# A minibinder on the helical surface of GrpE

The binder covers two helical stretches of GrpE from Chromobacterium violaceum and the loop that joins them. Methionines, alanines, a leucine and a tyrosine make much of this surface nonpolar, with polar and charged side chains around them.

Target sequence: MQFRGNVMQENQNQAAEAVENEMTETASAAHTELEQTPEQRIAGLEAEIAELNDTLLRARAELENQRRRAQDEVAAAHKYAIGKFAAELVTVKDYLEMALLDQSGQIDALKMGVDMTLKQLVSAFDKAQIKDIAPKLGDKLDPHQHQAMSAEESDAEPNTVVRVMQKGYLLADRVLRPAMVVVAKAKA

Starting binder, 91 residues: SGRRPGETEEEFRRREREAFAVVKPNVLRTYAVIDAAKKSPDPALDAELEALLAEAQALVEETRDFPYTRHLPKMAIHMIRSELQDRAEAR

Predicted structure:
């Protein structure tokens, strides 16, 4: 397969050499012999092909190593994606367990500990970009973030929130759970 | 350990009620100052948080006989340090 390059290099002189058919090959050979013989040119091209093949194999190996490394990084990112949030929740769990060990007999102390634990949970949600969906009374129903569970006769404008039965939650811009609400309907 | 040698259960509970009475104002003020600090960059609030932190640290030592009551100023320390860190990163 290595012979193809030699044929292409001779094309530039073909018009002049075709006119001088018996002498042309001898003169062309003489010009080439001052620098390289045909055997030296073939050996050089064969060495270049071997070097390019070796470079290609190394490049392919490096690409495969990079692909594998990237896949491992993605897998690790998925495995540990909740790491900061989990660390916050471990603290919340410790606080709840401590609250259950309260032997003080003081309801105010227990309530304060539970309230402090809840504040830590809210802080963990904040850091994880988890926000409440808690429409105010009188807000119009937003079907993207709210789910009307029932309608109640009211003087308020129809399809406005009159009660929040359960808060919803967002993770950044994604609804994890809609707010469950009761909406107004017109009196009969 | 918590209960002293020779201390009755009633005496221990009374001491814990007294310890909580000292801890409670620190926690309530911690709530109020953190709420204000989330709404304002005023550096005077950093100074208030540092003062509350020092007070909570002292309360942890003062309440060492009462594992649950002692947990309350430890939680306050965590809350205050978290808020101070958040404010430093926001600057």
């Amino acid at each position: 397969m290595q012979f193809r390059g030699n044929v292409m290099q001779e094309n530039q002189n073909q018009a002049a050499e075709a006119v001088e058919n018996e002498m042309t090959e001898t003169a062309s050979a003489a010009h080439t012999e001052l620098e390289q013989t045909p055997e030296q040119r073939i050996a050089g091209l064969e060495a270049e092909i071997a070097e390019l093949n070796d470079t290609l194999l190394r490049a392919r190996a490096e690409l495969e190593n990079q692909r594998r490394r990237a896949q491992d990084e993605v897998a690790a990112a998925h495995k540990y994606a909740i790491g900061k949030f989990a660390a916050e929740l471990v603290t919340v769990k410790d606080y709840l367990e401590m609250a259950l060990l309260d032997q003080s007999g003081q309801i105010d102390a227990l309530k304060m500990g539970v309230d402090m634990t809840l504040k830590q949970l809210v802080s963990a949600f904040d850091k994880a970009q988890i926000k409440d969906i808690a429409p105010k009374l009188g807000d119009k129903l937003d079907p993207h973030q709210h789910q009307a569970m029932s309608a109640e006769e009211s003087d308020a404008e129809p399809n406005t929130v009159v009660r929040v039965m359960q808060k919803g939650y967002l993770l950044a811009d994604r609804v994890l759970r809609p707010a469950m609400v009761v909406v107004a309907k017109a009196k009969a | 350990s918590g209960r002293r040698p020779g201390e009755t259960e009633e005496e221990f509970r009374r001491r814990e009620r007294e310890a909580f009475a000292v801890v409670k104002p620190n926690v309530l003020r911690t709530y109020a100052v953190i709420d204000a600090a989330k709404k304002s960059p005023d550096p005077a609030l950093d100074a208030e948080l540092e003062a509350l932190l020092a007070e909570a640290q002292a309360l942890v030592e003062e309440t060492r006989d009462f594992p649950y009551t002692r947990h309350l100023p430890k939680m306050a320390i965590h809350m205050i340090r978290s808020e101070l860190q958040d404010r430093a990163e926001a600057r």

The structures and binding outcomes described here are all computed predictions, with none measured in the laboratory.

On the binder's helix 1, F20, K24, V27 and L28 gather around target M112, while Y31 hydrogen bonds to target D115. On helix 3, Y68 lies near the target's loop, H71 and M75 meet target Y95, and M75 and M79 rest on target M116. Each mutant is made from and compared with the working design, the best one so far.

## The target's loop and the interface edges

The first mutant combines P to A at position 25, E to A at position 48 and T to I at position 69, and it ranks better. Positions 25 and 48 make no lasting target contact before or after. Unlike the threonine, I69 grazes target Q106 and A109, while binder Y68 loses its hydrogen bond to the A109 backbone. Removing a proline may steady helix 1, but no single mutation can be credited. All three enter the working design.

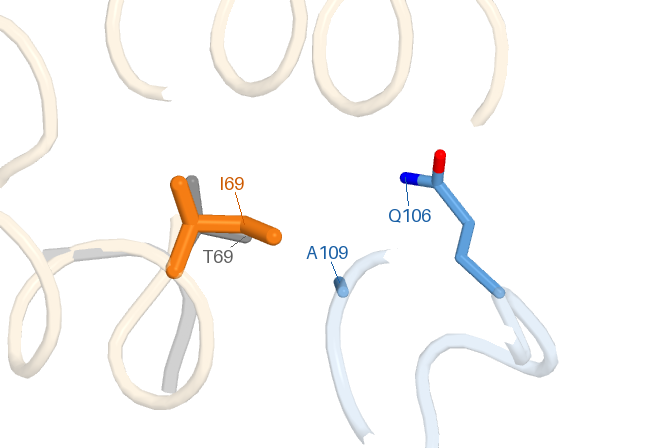
T to I at position 69, with the old side chain in gray, the new one in orange, and target Q106 and A109 in blue. These views use one predicted model apiece and draw its polar contacts as dashes; the text goes by what most predictions agree on, which may be fewer bonds.

With K to R at position 24, Y to L at position 68 and S to E at position 82, the binder is predicted to bind more weakly. R24 keeps the contact with target M112. L68 meets target Q106, giving up the tyrosine's packing against L101 and D102 and its hydrogen bond to the L101 backbone. E82 replaces a hydrogen bond to target K127 with a salt bridge and bonds to Q120, but sits near target E88. Either that repulsion or the missing tyrosine could outweigh the gains.

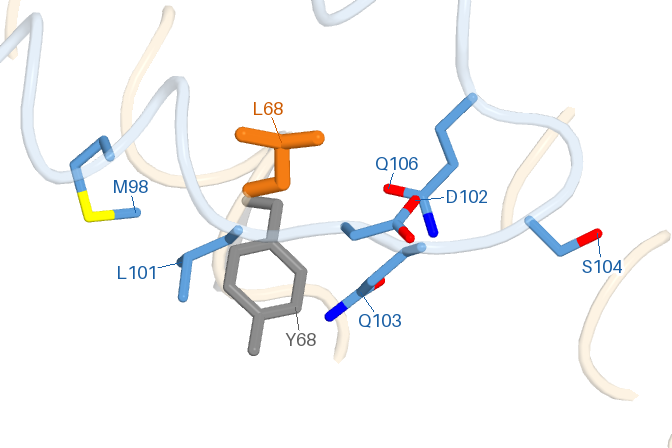
Y to L at position 68, with target M98, L101, D102, Q103, S104 and Q106.

R to E at position 13 ranks worse. The arginine brushes Q103 and S104 in the target's loop, whereas the glutamate finds no steady partner. A shorter, negative side chain may suit this acidic neighborhood poorly.

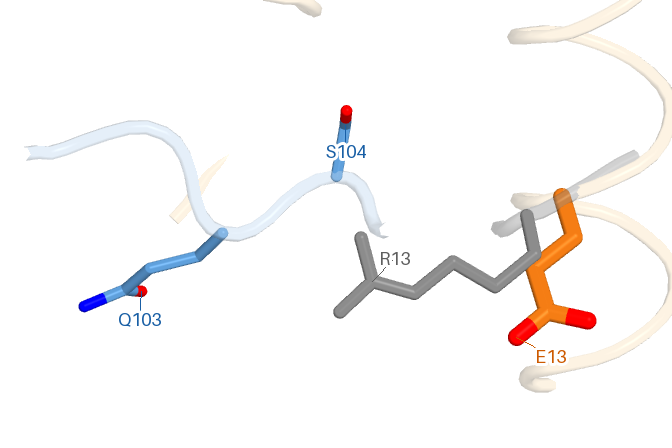
R to E at position 13, with target Q103 and S104.

## Helix 3 across the nonpolar patch

M to I at position 75 ranks about the same and is not kept. Isoleucine retains the methionine's contacts with target Y95 and M116 but misses T117, which suggests that nonpolar bulk matters more here than full reach.

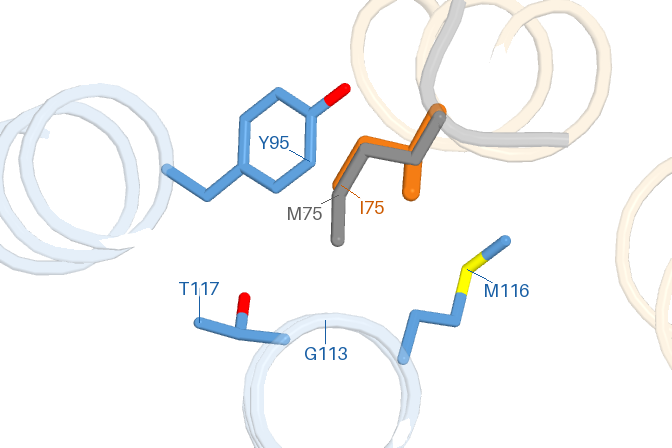
M to I at position 75, with target Y95, G113, M116 and T117.

Combining Y to S at position 68, H to W at position 71 and A to M at position 76 leaves the ranking essentially unchanged. S68 only skims the target, without the tyrosine's hold on L101. W71 extends the histidine's contact with target M98 to A99, L110 and G113, and M76 settles against target M116, which the alanine hardly reaches. The added packing may offset the lost ring. None of the three is kept.

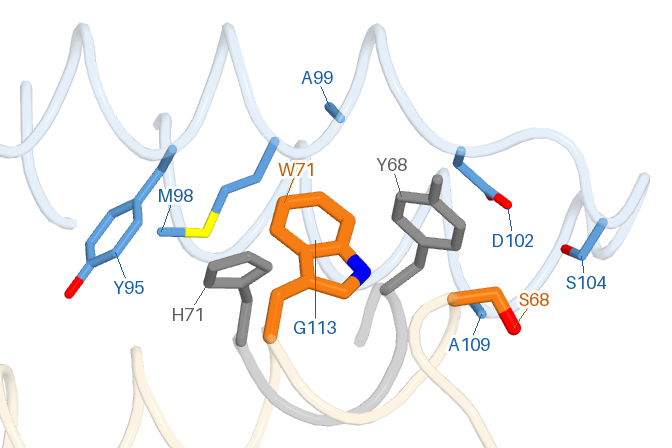
H to W at position 71 and Y to S at position 68, with target Y95, M98, A99, D102, S104, A109 and G113.

I to L at position 69 makes no clear difference to predicted binding, so I69 stays. Isoleucine lightly touches target Q106 and A109, and leucine only A109. These similarly sized side chains appear interchangeable here.

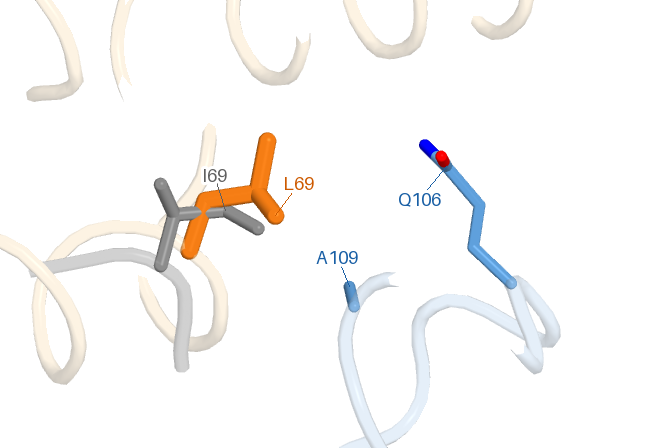
I to L at position 69, with target Q106 and A109.

The mutant with I to D at position 69 is predicted to bind more weakly. Aspartate grazes the same two target residues, but binder F20 and L28 both lose their packing against target M112. A negative charge may be unwelcome near a stretch of the target that carries D108.

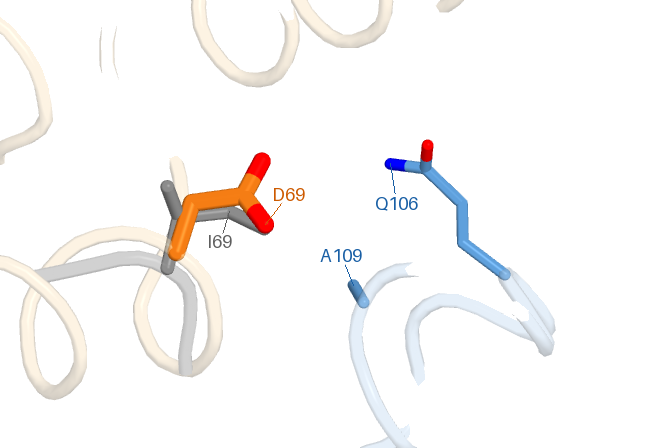
I to D at position 69, with target Q106 and A109.

## Around target M112

Together, K to E at position 24, L to I at position 72 and D to W at position 86 rank worse. E24 still lies against target M112, and I72 adds target A109 to the leucine's contacts with M112 and M116. W86 loses the aspartate's faint contact with target K127. The charge reversal, the altered branching or an exposed tryptophan could each be responsible.

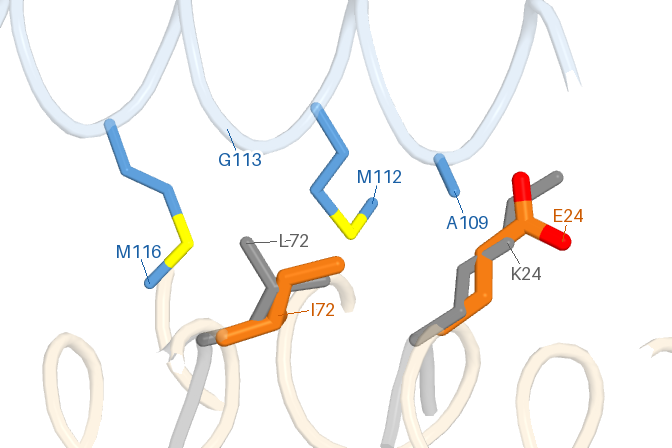
L to I at position 72 and K to E at position 24, with target A109, M112, G113 and M116.

L to R at position 28 ranks level with the working design and is set aside. The leucine rests on target M112 and the arginine has no steady contact, so this part of the packing seems dispensable.

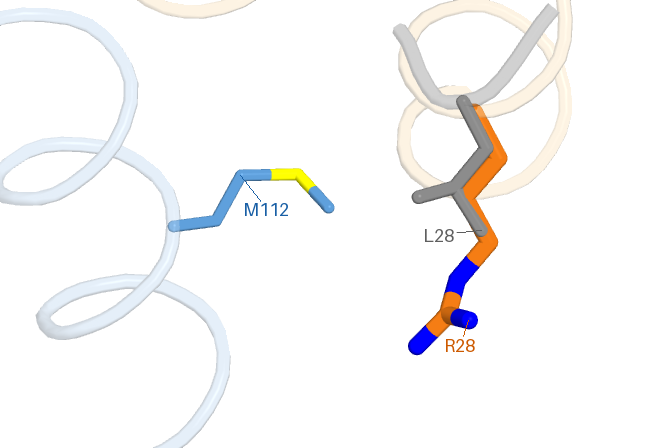
L to R at position 28, with target M112.

## The loop and the flank at target Y95

R to N at position 13 is predicted to bind more weakly. Like glutamate, asparagine loses the light contact with target Q103 and S104. Because it is neutral, an added negative charge cannot explain both results. The loss of arginine's length or positive charge is the likelier common cause.

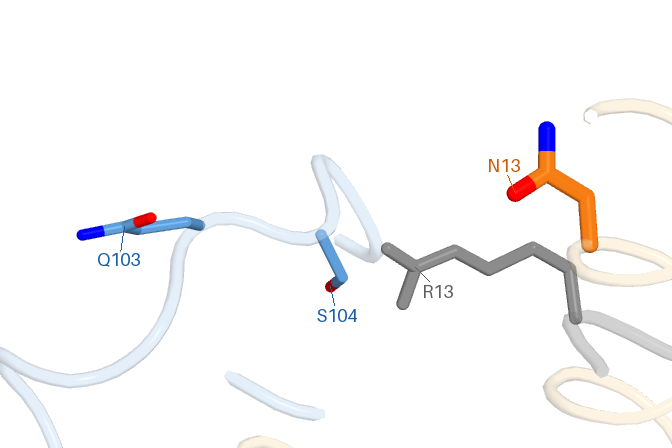
R to N at position 13, with target Q103 and S104.

K to I at position 74 ranks worse. Isoleucine sits against target Y95, which the lysine only brushes, so the local contacts do not explain the result. More contact need not mean a better design.

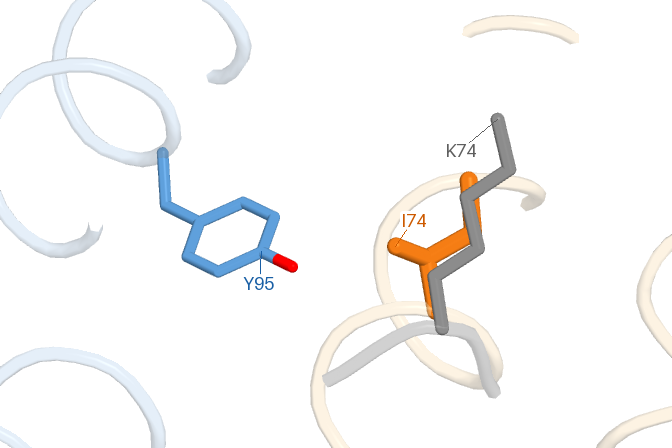
K to I at position 74, with target Y95.

I to F at position 69 ranks far worse. The ring merely grazes target A109 and loses the isoleucine's touch on Q106. As with aspartate, binder F20 and L28 stop packing against target M112. A bulky residue here may disturb how the two binder helices sit on the target.

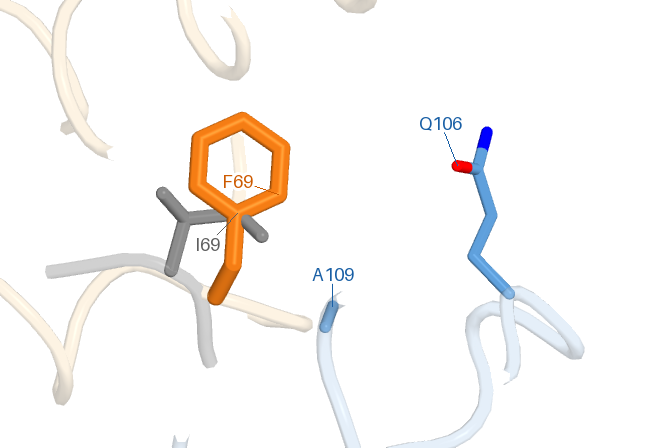
I to F at position 69, with target Q106 and A109.

## Helices 1 and 3 over the target's methionines

A mutant carrying Y to M at position 31, H to A at position 71 and L to I at position 72 is predicted to bind more weakly. M31 keeps target K119 but loses M116 and the hydrogen bond to D115. A71 contacts target Y95 as well as M98, and I72 keeps target M112 and M116. This mutant alone cannot show which mutation carries the cost.

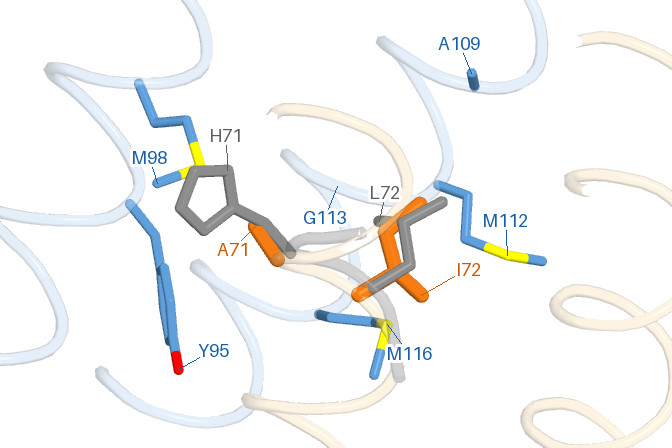
L to I at position 72 and H to A at position 71, with target Y95, M98, A109, M112, G113 and M116.

The ranking hardly moves with F to W at position 20, H to N at position 71 and Q to E at position 85. W20 adds target Q106 to the phenylalanine's contacts with D108, A109 and M112. N71 still meets target M98, and position 85 remains without a partner. The larger ring seems tolerated, but none of these mutations is carried forward.

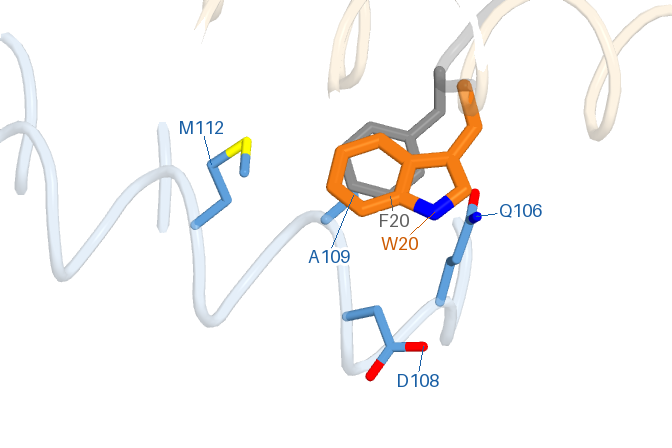
F to W at position 20, with target Q106, D108, A109 and M112.

L to M at position 72 is predicted to bind about as tightly, and L72 stays. The flexible methionine preserves the contacts with target M112 and M116 and also reaches A109, with no evident benefit.

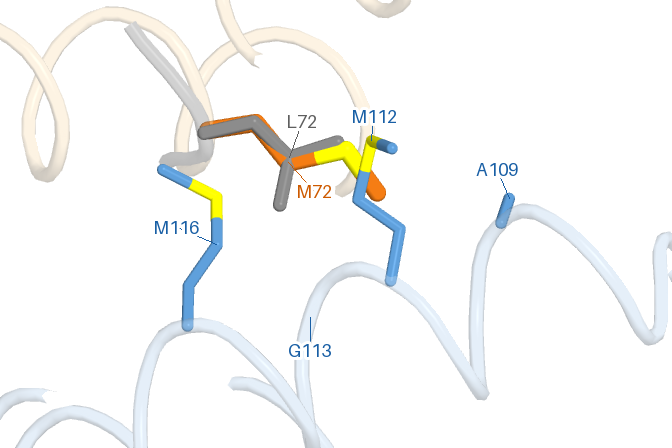
L to M at position 72, with target A109, M112, G113 and M116.

L to V at position 72 ranks far worse. Valine still touches target M112 and M116, although binder L28, M75 and S82 lose contacts with target M112, T117 and K127, respectively. Valine is shorter than leucine and branches at the beta carbon, next to the backbone, which helices tend to disfavor. That may be the problem, since methionine is tolerated and both mutants containing the beta-branched I72 rank worse, albeit alongside other mutations.

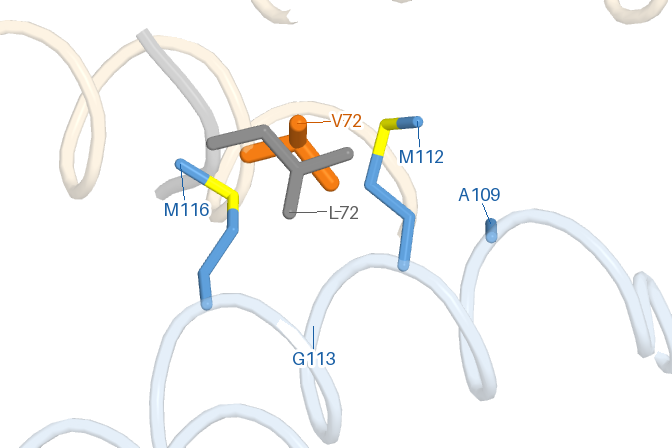
L to V at position 72, with target A109, M112, G113 and M116.

P to A at position 73 is predicted to bind more tightly and joins the working design. Neither residue makes steady contact with the target. Neighboring L72 gains target A109, while binder M75 loses target T117 and binder H78 loses a hydrogen bond to target Q120. Proline lacks the backbone NH used in helical hydrogen bonding, so the gain plausibly comes from a more regular helix 3.

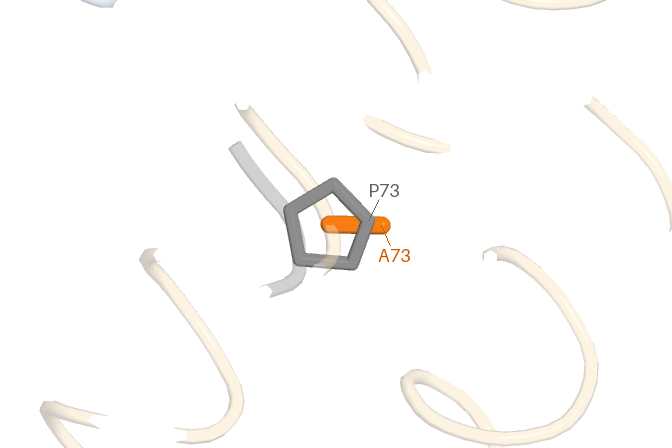
P to A at position 73, with no target residue near enough to be drawn.

## The polar rim at target D115 and Q106

Y to M at position 31 ranks about the same as the new working design and is not kept. Methionine holds on to target M116 and K119 but has no hydroxyl to bond with D115. That bond seems optional, which hints that positions 71 and 72 account for the earlier loss in the mutant containing M31, although that mutant still has P73.

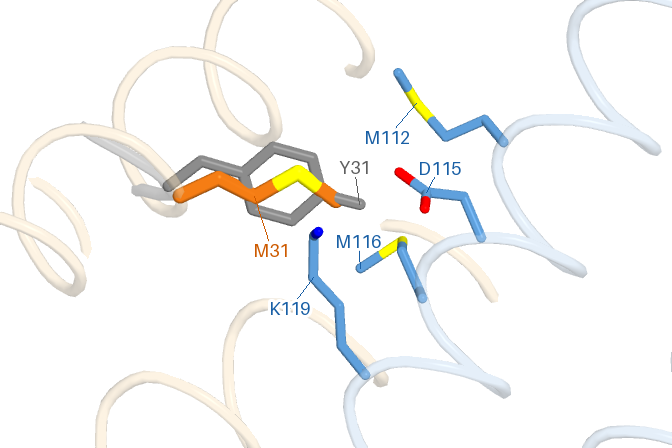
Y to M at position 31, with target M112, D115, M116 and K119.

I to N at position 69 ranks slightly better and is kept. Where isoleucine only grazes target Q106, asparagine hydrogen bonds to it. Binder E16 also shifts from target S104 to Q106, and binder Y68 gains target A109. A neutral amide may suit this polar edge by offering a bond without aspartate's charge or phenylalanine's bulk.

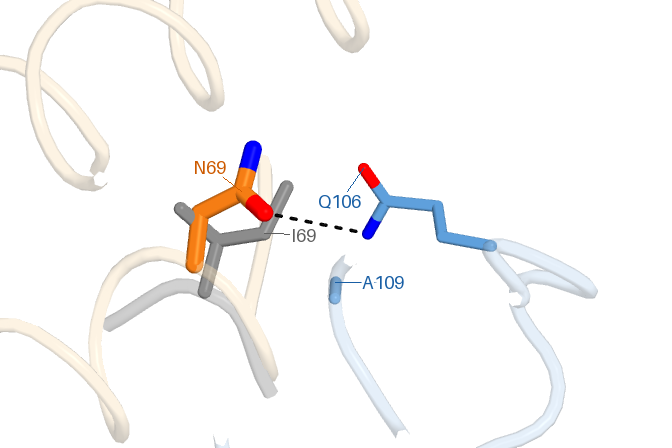
I to N at position 69, with target Q106 and A109.

## The whole interface

The best design overall carries P to A at position 25, E to A at position 48, T to N at position 69 and P to A at position 73. It ranks far better than the start, and its interface is predicted with moderate confidence.

Final binder: SGRRPGETEEEFRRREREAFAVVKANVLRTYAVIDAAKKSPDPALDAALEALLAEAQALVEETRDFPYNRHLAKMAIHMIRSELQDRAEAR

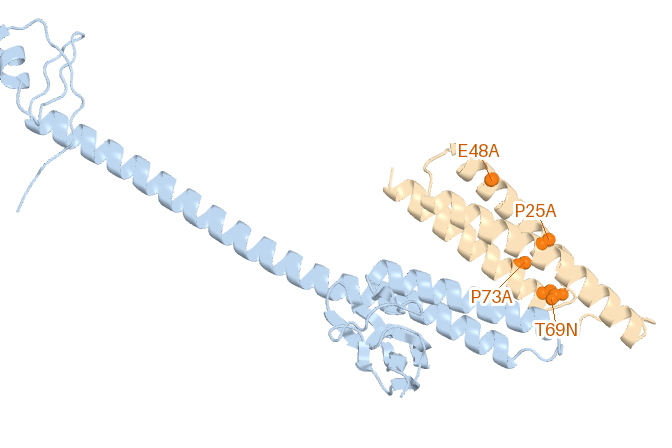
The final complex, with the target in pale blue, the binder in pale orange, and side chains that differ from the start as orange spheres.

The predictions favor a binder that covers target M112 and M116 with nonpolar surface. Binder F20, K24, V27, L28 and Y31 do this from helix 1, while Y68, H71, L72 and M75 extend the cover to target Y95, M98, A99 and A109. At the rim, binder N69 and Y31 hydrogen bond to target Q106 and D115, and binder D86 forms a salt bridge with target K127.

The favored side chains are an aromatic at position 20, leucine or methionine at 72, methionine or isoleucine at 75, and tyrosine or methionine at 31. Position 69 suits an uncharged residue of moderate size, with asparagine slightly ahead, while positions 28 and 71 appear more permissive. The predictions also favor keeping R13 and K74, and replacing helical proline with alanine, most clearly at position 73. They argue against aspartate and especially phenylalanine at 69, and against valine, and possibly isoleucine, at 72.